The surface that the binder covered on this RNA methyltransferase from the Parcubacteria group was largely helical: a hydrophobic patch, bordered by loops and by several positively charged side chains. The binder, a 63-residue minibinder, lay across it with its second and third helices.

Target sequence: MIVVLHNIRSIYNVGSIFRTADALGDIEKIFLCGITPAPVNEIGAYKQAFTKTALGAEKTISWEKKKSTAVVLKNLRAQNKELEVVAVEQDRRSVPFHQFIPKSALKNIVLVLGGEIQGVPKIALDSADAIVEIPMQGKKESLNIAISFAIVSFFLKYKVIKH

Starting binder: GLRAILAKMNDDDKLEFLEKQADRIVAALRRMAETGDVSKAAEVDAYDAEVNILRKEVLRRVQ

A model of the two together, with the target as the first chain:
């Protein structure tokens, strides 16, 4: 499974996502798109805030820093015609994650998560093969993005898709 | 709460305890994924935020 992180602001959330991805397994690569912080600074030294959260996962998980989410998704589709792009977002087109039935093997899934403020960009939502949500009740409109990643990725790997 | 429990521990024991809480959070998230029952998701999210704040505070002291 490939993960695309669009404009995530919190280095601690990205570190938590890396730690969860390492524990889950079968994460081929994480694309860090837009303002999403990378594990390293300009000179290649690991950022302390990242390492304290990811606890070594930054060294085991393959990742790439990229400018554009849309370009990353376009290139991935060009490389693999069997891709299924699944966006995690509350949208009028979304289905509750537990009702989602993926069409593809886990290796063909691209999971897209958006930043804390604006979420997944419209161009990515419009081109996604599926949009899933975590249904919420009450006044809390969204979960922390690292929590959302864990719930959806565990569902995709352990409940629905066997690799 | 968690601060009162941690107040009785040295920093190494605090980090170990908080790591166990993080494992419990992951287990709860796994159960939500397996069942589709996310009724506790907001509560777990708030607890995770508290655990992460406290872990960051302890890590600053042992830097």
């Amino acid at each position: 499974m490939i993960v695309v992180l669009h404009n995530i602001r919190s280095i601690y959330n990205v570190g938590s996502i890396f730690r969860t991805a390492d524990a889950l397994g079968d994460i081929e690569k994480i694309f860090l798109c837009g303002i999403t912080p990378a594990p390293v600074n300009e000179i290649g030294a690991y950022k302390q805030a990242f390492t304290k959260t990811a606890l070594g996962a930054e060294k085991t998980i393959s990742w790439e820093k990229k400018k554009s989410t849309a370009v990353v998704l376009k290139n991935l589709r060009a490389q693999n015609k069997e891709l299924e792009v699944v966006a995690v977002e509350q949208d009028r087109r979304s289905v509750p994650f537990h009702q989602f039935i993926p069409k593809s093997a886990l290796k063909n899934i691209v999971l897209v998560l958006g930043g804390e403020i604006q979420g997944v960009p419209k161009i990515a939502l419009d081109s996604a093969d599926a949009i899933v949500e975590i249904p919420m009740q009450g006044k809390k409109e969204s979960l922390n993005i690292a929590i959302s990643f864990a719930i959806v990725s565990f569902f995709l790997k352990y409940k629905v898709i066997k690799h | 709460g968690l601060r009162a429990i941690l107040a009785k521990m040295n920093d190494d024991d605090k980090l170990e305890f908080l790591e166990k809480q993080a494992d419990r959070i992951v287990a709860a998230l796994r159960r939500m994924a397996e069942t589709g029952d996310v009724s506790k998701a907001a509560e777990v999210d708030a607890y995770d935020a508290e655990v992460n704040i406290l872990r960051k505070e302890v890590l600053r002291r042992v830097q």

At the start, binder V26, L29, R30 and A33 covered the patch formed by target I147, A150, I151, F154 and F155. Binder E19 and D45 formed salt bridges with target R19 and K140, respectively.

All structures here were computed, and each edit's effect was inferred from the modelled interface rather than measured. Each design was made from the best design so far, and its edits were carried forward only if predicted binding improved.

## Design 1: L29M

Binder L29, in the second helix, rested against target I147, A150 and I151. Changing it to methionine loosened the predicted hold on the target. The variant could not be placed reliably, so its contacts were unknown. Branched leucine may have filled this hydrophobic site better than a longer, more flexible chain.

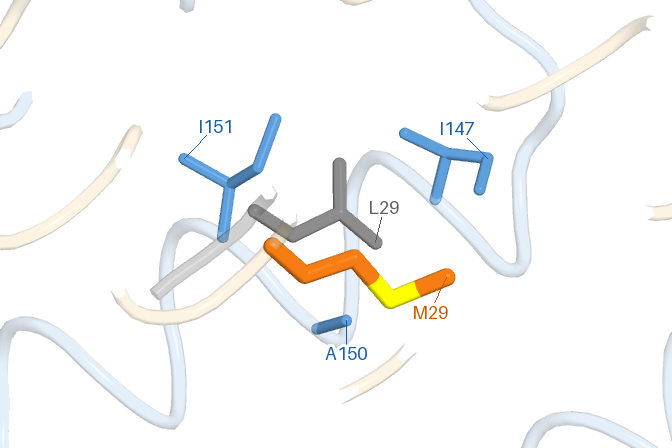
Binder edit L29M, with the old side chain in gray, the new one in orange, and target I147, A150 and I151 in blue. Each close-up shows one of several predicted models, with close polar atoms joined by dashes; the text counts only contacts that most of the models share.

## Design 2: K56A

Binder K56, in the third helix, lay against target Y12. Carrying K56A, the binder formed a predicted interaction that roughly matched that of the best design so far. Alanine made no lasting contact, which suggested that the lysine's contact had been worth little. K56 stayed.

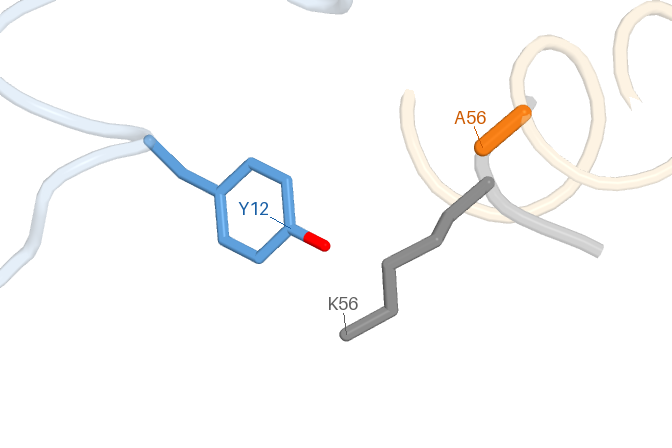
Binder edit K56A beside target Y12.

## Design 3: A33W and Q63T

Binder A33 sat against target I151, F154 and F155, while the terminal Q63 hydrogen-bonded to target Q48. In predicted binding, the variant with A33W and Q63T fell far below the best design so far, and no dependable arrangement emerged. Tryptophan was plausibly too large for the alanine's space, though the loss of the glutamine could also have mattered.

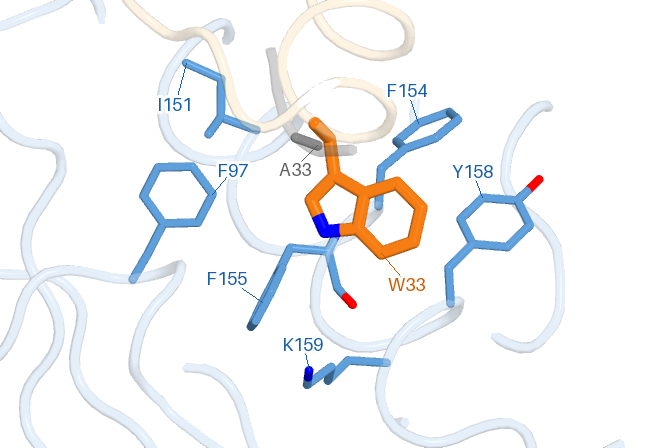
Binder edit A33W among target residues including I151, F154 and F155.

## Design 4: V26L

Binder V26, in the second helix, touched target F154. The binder bearing V26L was predicted to outperform the best design so far, and the edit was kept. Leucine retained F154 and also reached target T20, while binder R30 gained a hydrogen bond to target Y158. The longer side chain probably spanned a gap that valine had left open.

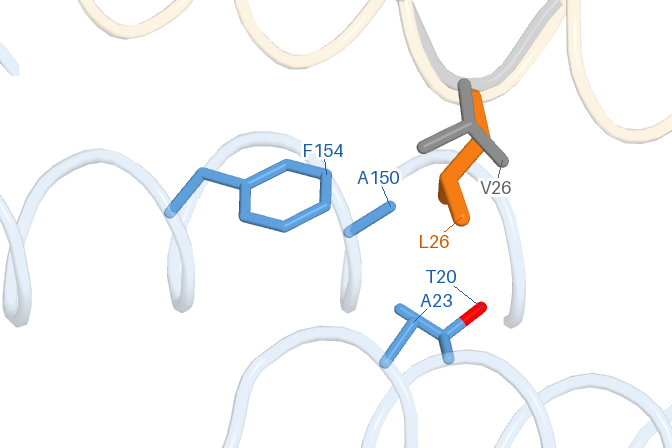
Binder edit V26L with target T20, A23, A150 and F154.

## Design 5: L26V and R31A

L26V removed the binder leucine that touched target T20 and F154, and R31A shortened an arginine with no regular target contact. The predicted hold became far looser, with no trustworthy placement. Undoing the previous gain presumably contributed, but R31A was never tried alone on the best design so far, and its share remained uncertain.

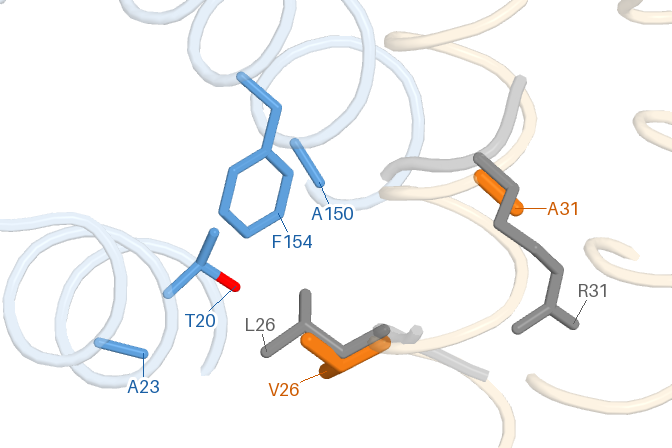
Binder edits L26V and R31A, with target T20, A23, A150 and F154.

## Design 6: L26Q

L26Q put a polar amide where the binder's leucine met target T20 and F154. The computed interaction was about as strong as that of the best design so far, so L26 stayed. Glutamine lay against F154 and hydrogen-bonded to T20, while binder R30 lost its bond to target Y158. Reaching both T20 and F154 seemed to matter more than being strictly hydrophobic.

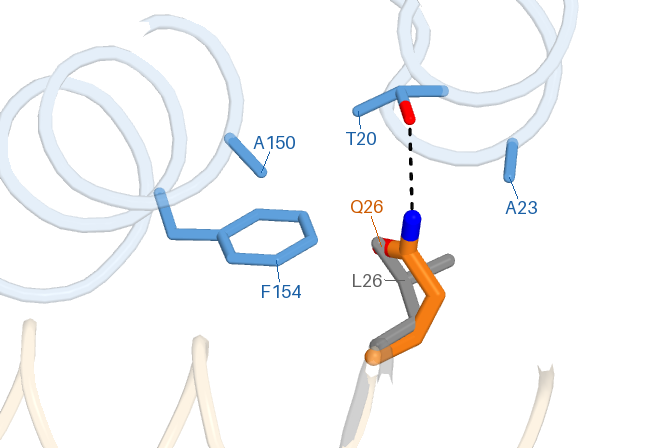
Binder edit L26Q with target T20, A23, A150 and F154.

## Design 7: K56R

K56R replaced the binder lysine beside target Y12 while preserving its charge. The variant's predicted binding surpassed that of the best design so far, and the edit was carried forward. Arginine touched the same tyrosine and found no new partner. Its flat guanidinium group may have suited the aromatic ring better than either lysine or alanine.

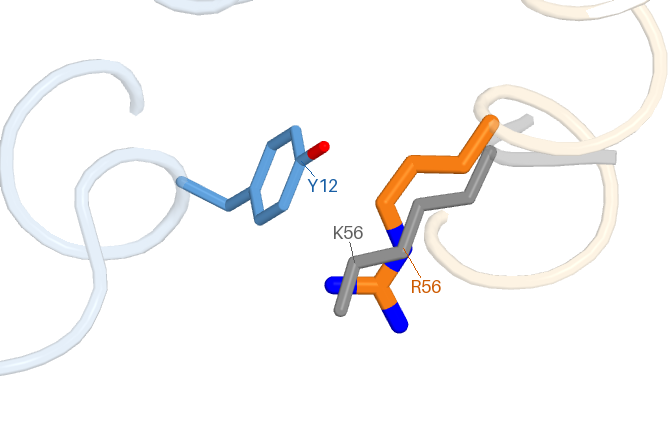
Binder edit K56R beside target Y12.

## Design 8: D23M

Binder D23, in the second helix, only grazed target R19. The binder bearing D23M was predicted to perform like the best design so far, and the edit was not adopted. Methionine found no consistent partner, suggesting that this position contributed little with either side chain.

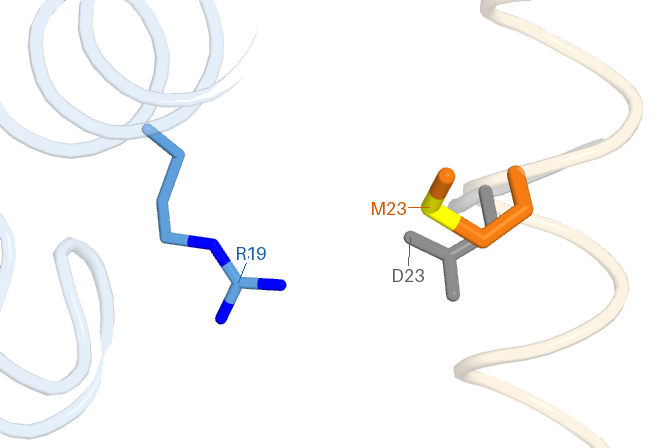
Binder edit D23M near target R19.

## Design 9: E19M and R56V

Binder E19 formed a salt bridge with target R19 and touched target L55, while binder R56 lay on target Y12. With E19M and R56V together, the modelled hold was looser. Methionine lost both contacts, whereas valine touched target Y12 and K52. Losing the salt bridge, the arginine's broad face, or both could have been responsible.

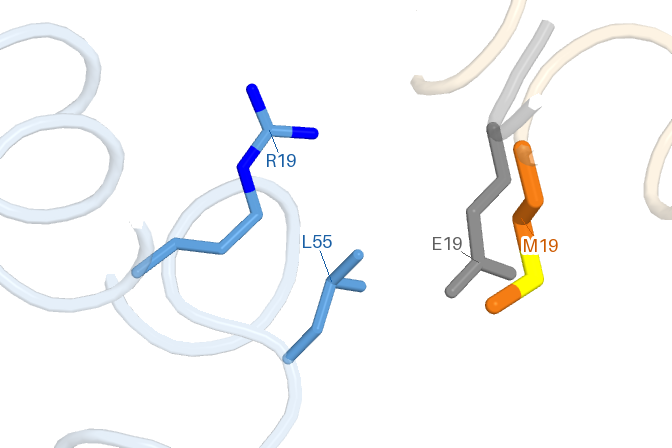
Binder edit E19M with target R19 and L55.

## Design 10: L29M and R55V

Binder L29 now contacted target F154 as well as I147, A150 and I151, and binder R55 brushed target K52, T53 and L55. Carrying L29M and R55V, the binder had a far weaker predicted interaction than the best design so far, and its position was uncertain. L29M had already been unfavorable alone, and the larger drop hinted that R55V added a cost.

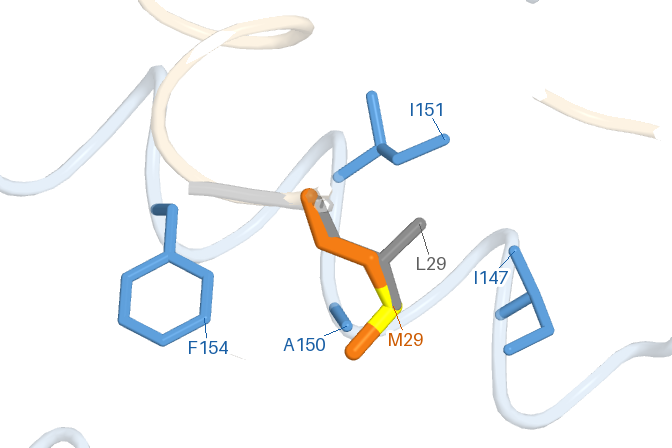
Binder edit L29M with target I147, A150, I151 and F154.

## Design 11: D45S

Binder D45, in the third helix, gripped a target loop through a salt bridge to K140, contact with L143 and a hydrogen bond to the N144 backbone. In computed binding, the D45S variant underperformed the best design so far. Serine only skimmed target L143, N144 and I147, and binder A42 lost contact with K140. Serine probably lacked the reach and charge to hold the loop.

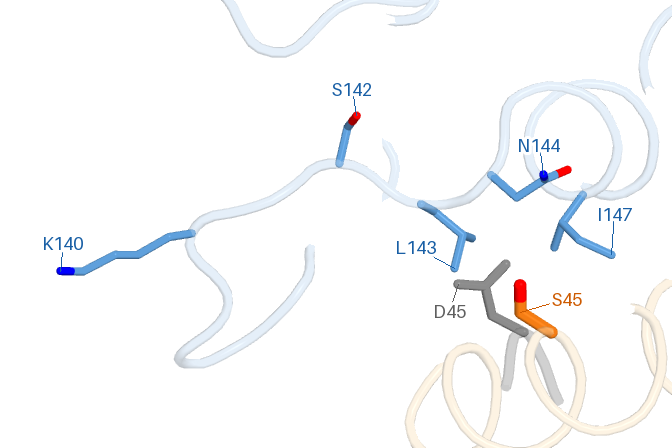
Binder edit D45S with target K140, S142, L143, N144 and I147.

## Design 12: A22I and V62M

Neither binder A22, in the second helix, nor V62, in the third, had a persistent target contact. The binder bearing A22I and V62M was predicted to outperform the best design so far, and both edits were kept. Isoleucine reached target R19, binder E34 came against target Y158, and M62 still had no steady partner. Added nonpolar contact with R19 was a plausible cause, but the edits were not separated.

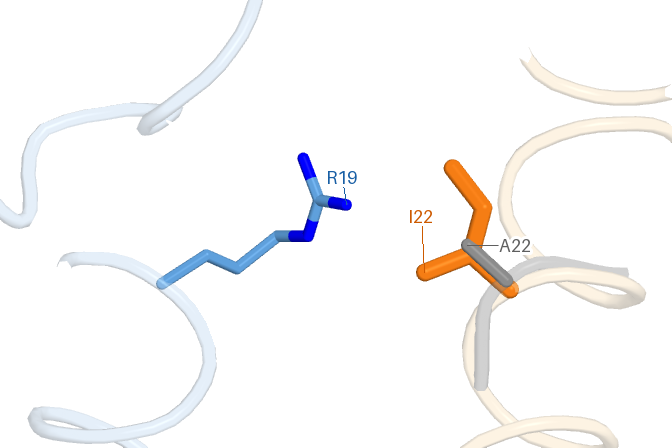
Binder edit A22I beside target R19.

## Design 13: L26I and L59F

Binder L26 touched target T20 and F154, and binder L59 lay on target K52. The edits L26I and L59F made the predicted hold much looser. Isoleucine kept F154 but lost T20, and phenylalanine still met K52. Binder L29 also lost F154, although binder D23 gained a salt bridge to target R19 and binder D45 reached target I147. Isoleucine, branched near the backbone like valine, may have fitted poorly, but the bulk of F59 could not be excluded.

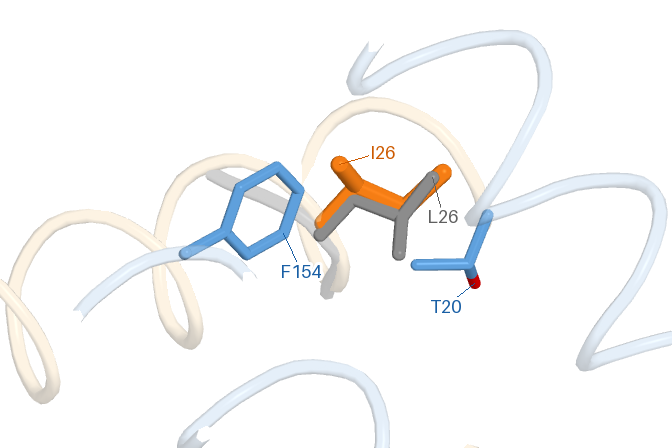
Binder edit L26I with target T20 and F154.

## Design 14: A33K and L59Q

Binder A33 faced target I151, F154 and F155, and binder L59 rested on target K52. With A33K and L59Q, the expected interaction was far weaker than that of the best design so far. No reliable complex emerged. Burying a long, charged lysine in the hydrophobic patch was a likely penalty, though the polar Q59 might also have hurt.

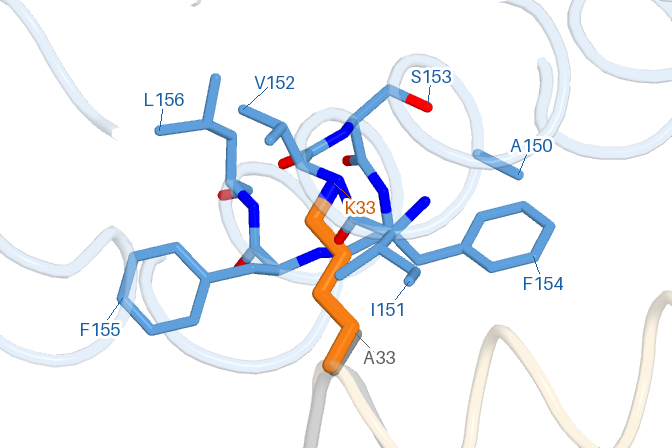
Binder edit A33K, with the variant laid onto the earlier design's pose, among target residues including I151, F154 and F155.

## Design 15: R55F

By this stage, binder R55 in the third helix hydrogen-bonded to the backbone of target K52. The R55F variant's predicted binding fell far short of the best design so far, and its contacts could not be established. Phenylalanine's side chain cannot donate that hydrogen bond, and its rigid ring may also have crowded the site.

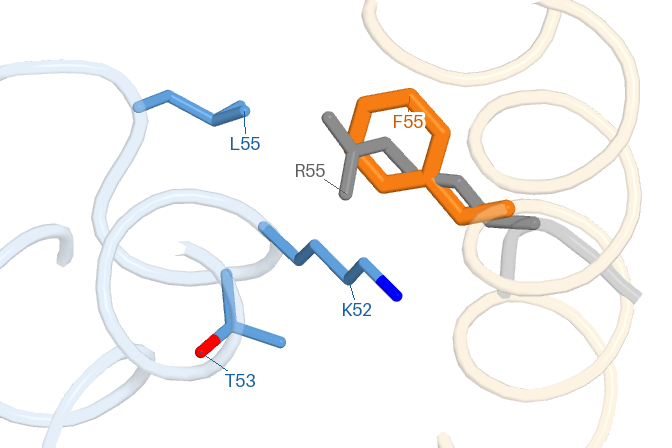
Binder edit R55F with target K52, T53 and L55.

## Design 16: E19Q and A33G

Binder E19 by now only brushed target L55, while binder A33 still pressed on target I151, F154 and F155. The binder bearing E19Q and A33G outperformed the best design so far in predicted binding, and both edits were retained.

Q19 stayed marginal, and G33 lightly touched target F97, H98, I151, F154 and F155. Binder M32 gained contact with target I151, while binder L29 lost target F154 and binder A42 lost target K140. Removing the methyl group may have let the helix settle differently, but neither edit could be credited alone.

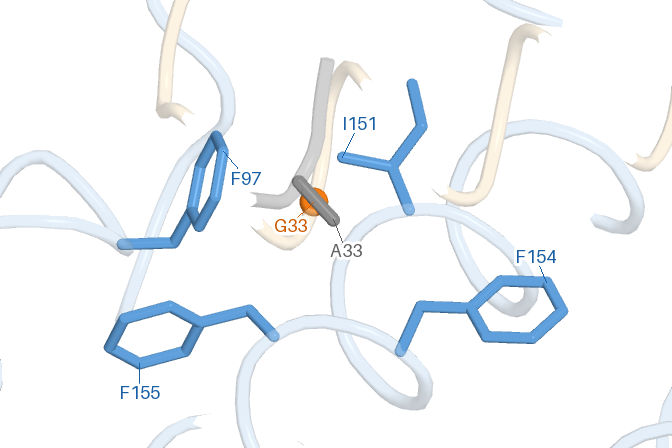
Binder edit A33G with target F97, I151, F154 and F155.

## Design 17: A42F and R55L

Binder A42 grazed target M136, E141 and L143, and binder R55 still bonded to the target K52 backbone. With A42F and R55L, the predicted hold was far looser, and the binder could not be positioned with confidence. Leucine could not replace the arginine's hydrogen bond, and phenylalanine may have collided with the target loop. Either could have explained the drop.

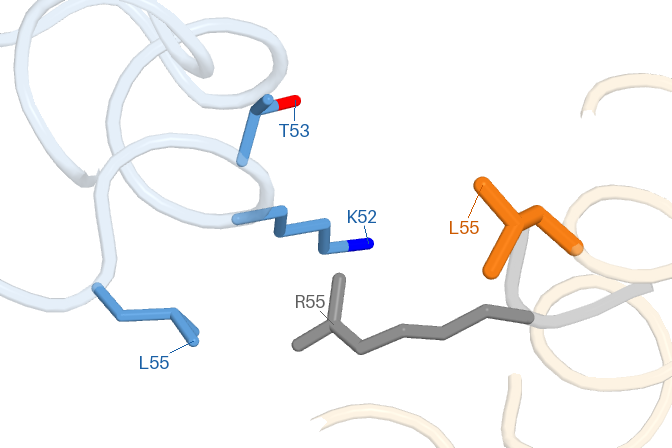
Binder edit R55L, with the variant laid onto the earlier design's pose, near target K52, T53 and L55.

## The best design overall

Design 16 was the best overall, with predicted binding far better than at the start and a confidently modelled interface. It carried E19Q, A22I, V26L, A33G, K56R and V62M.

Final binder: GLRAILAKMNDDDKLEFLQKQIDRILAALRRMGETGDVSKAAEVDAYDAEVNILRREVLRRMQ

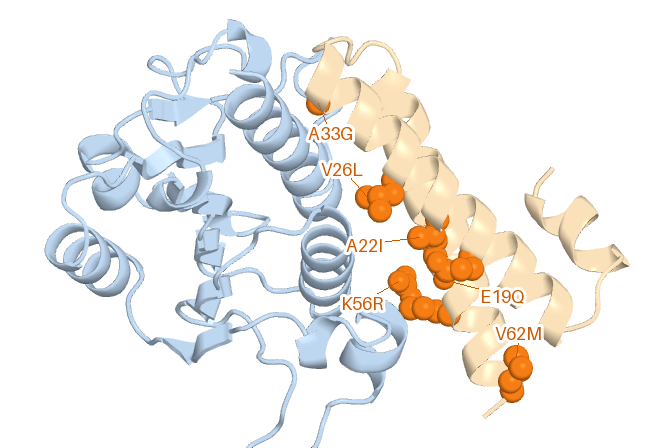
The whole final complex, with the target in pale blue, the binder in pale orange and the side chains that differ from the start as orange spheres.

## What this target wants from a binder

On the hydrophobic patch, the predictions favored closely matched shapes. Binder position 29 preferred leucine to methionine against target I147, A150 and I151. Position 26 did best when it reached both target T20 and F154, as leucine and glutamine did, while designs with valine or isoleucine fared worse. Position 33 appeared to need alanine or glycine, although every edit there came paired with another.

Around the patch, the predictions favored aspartate at binder position 45 for the target loop around N144, arginine at 55 for the target K52 backbone, and arginine at 56 against target Y12. Isoleucine at binder position 22 accompanied a gain, but its contact with target R19 was not among the final design's main ones. Binder R30, M32, E34, T35, V38, A41 and D48 also lined the final interface but were never edited, and L59 was replaced only in paired edits.

The predictions argued against shortening binder D45 to serine or replacing R55 with a hydrophobic residue. More tentatively, because the evidence came from paired edits, they favored keeping L59 and avoiding bulk or charge at position 33 and a large ring at position 42.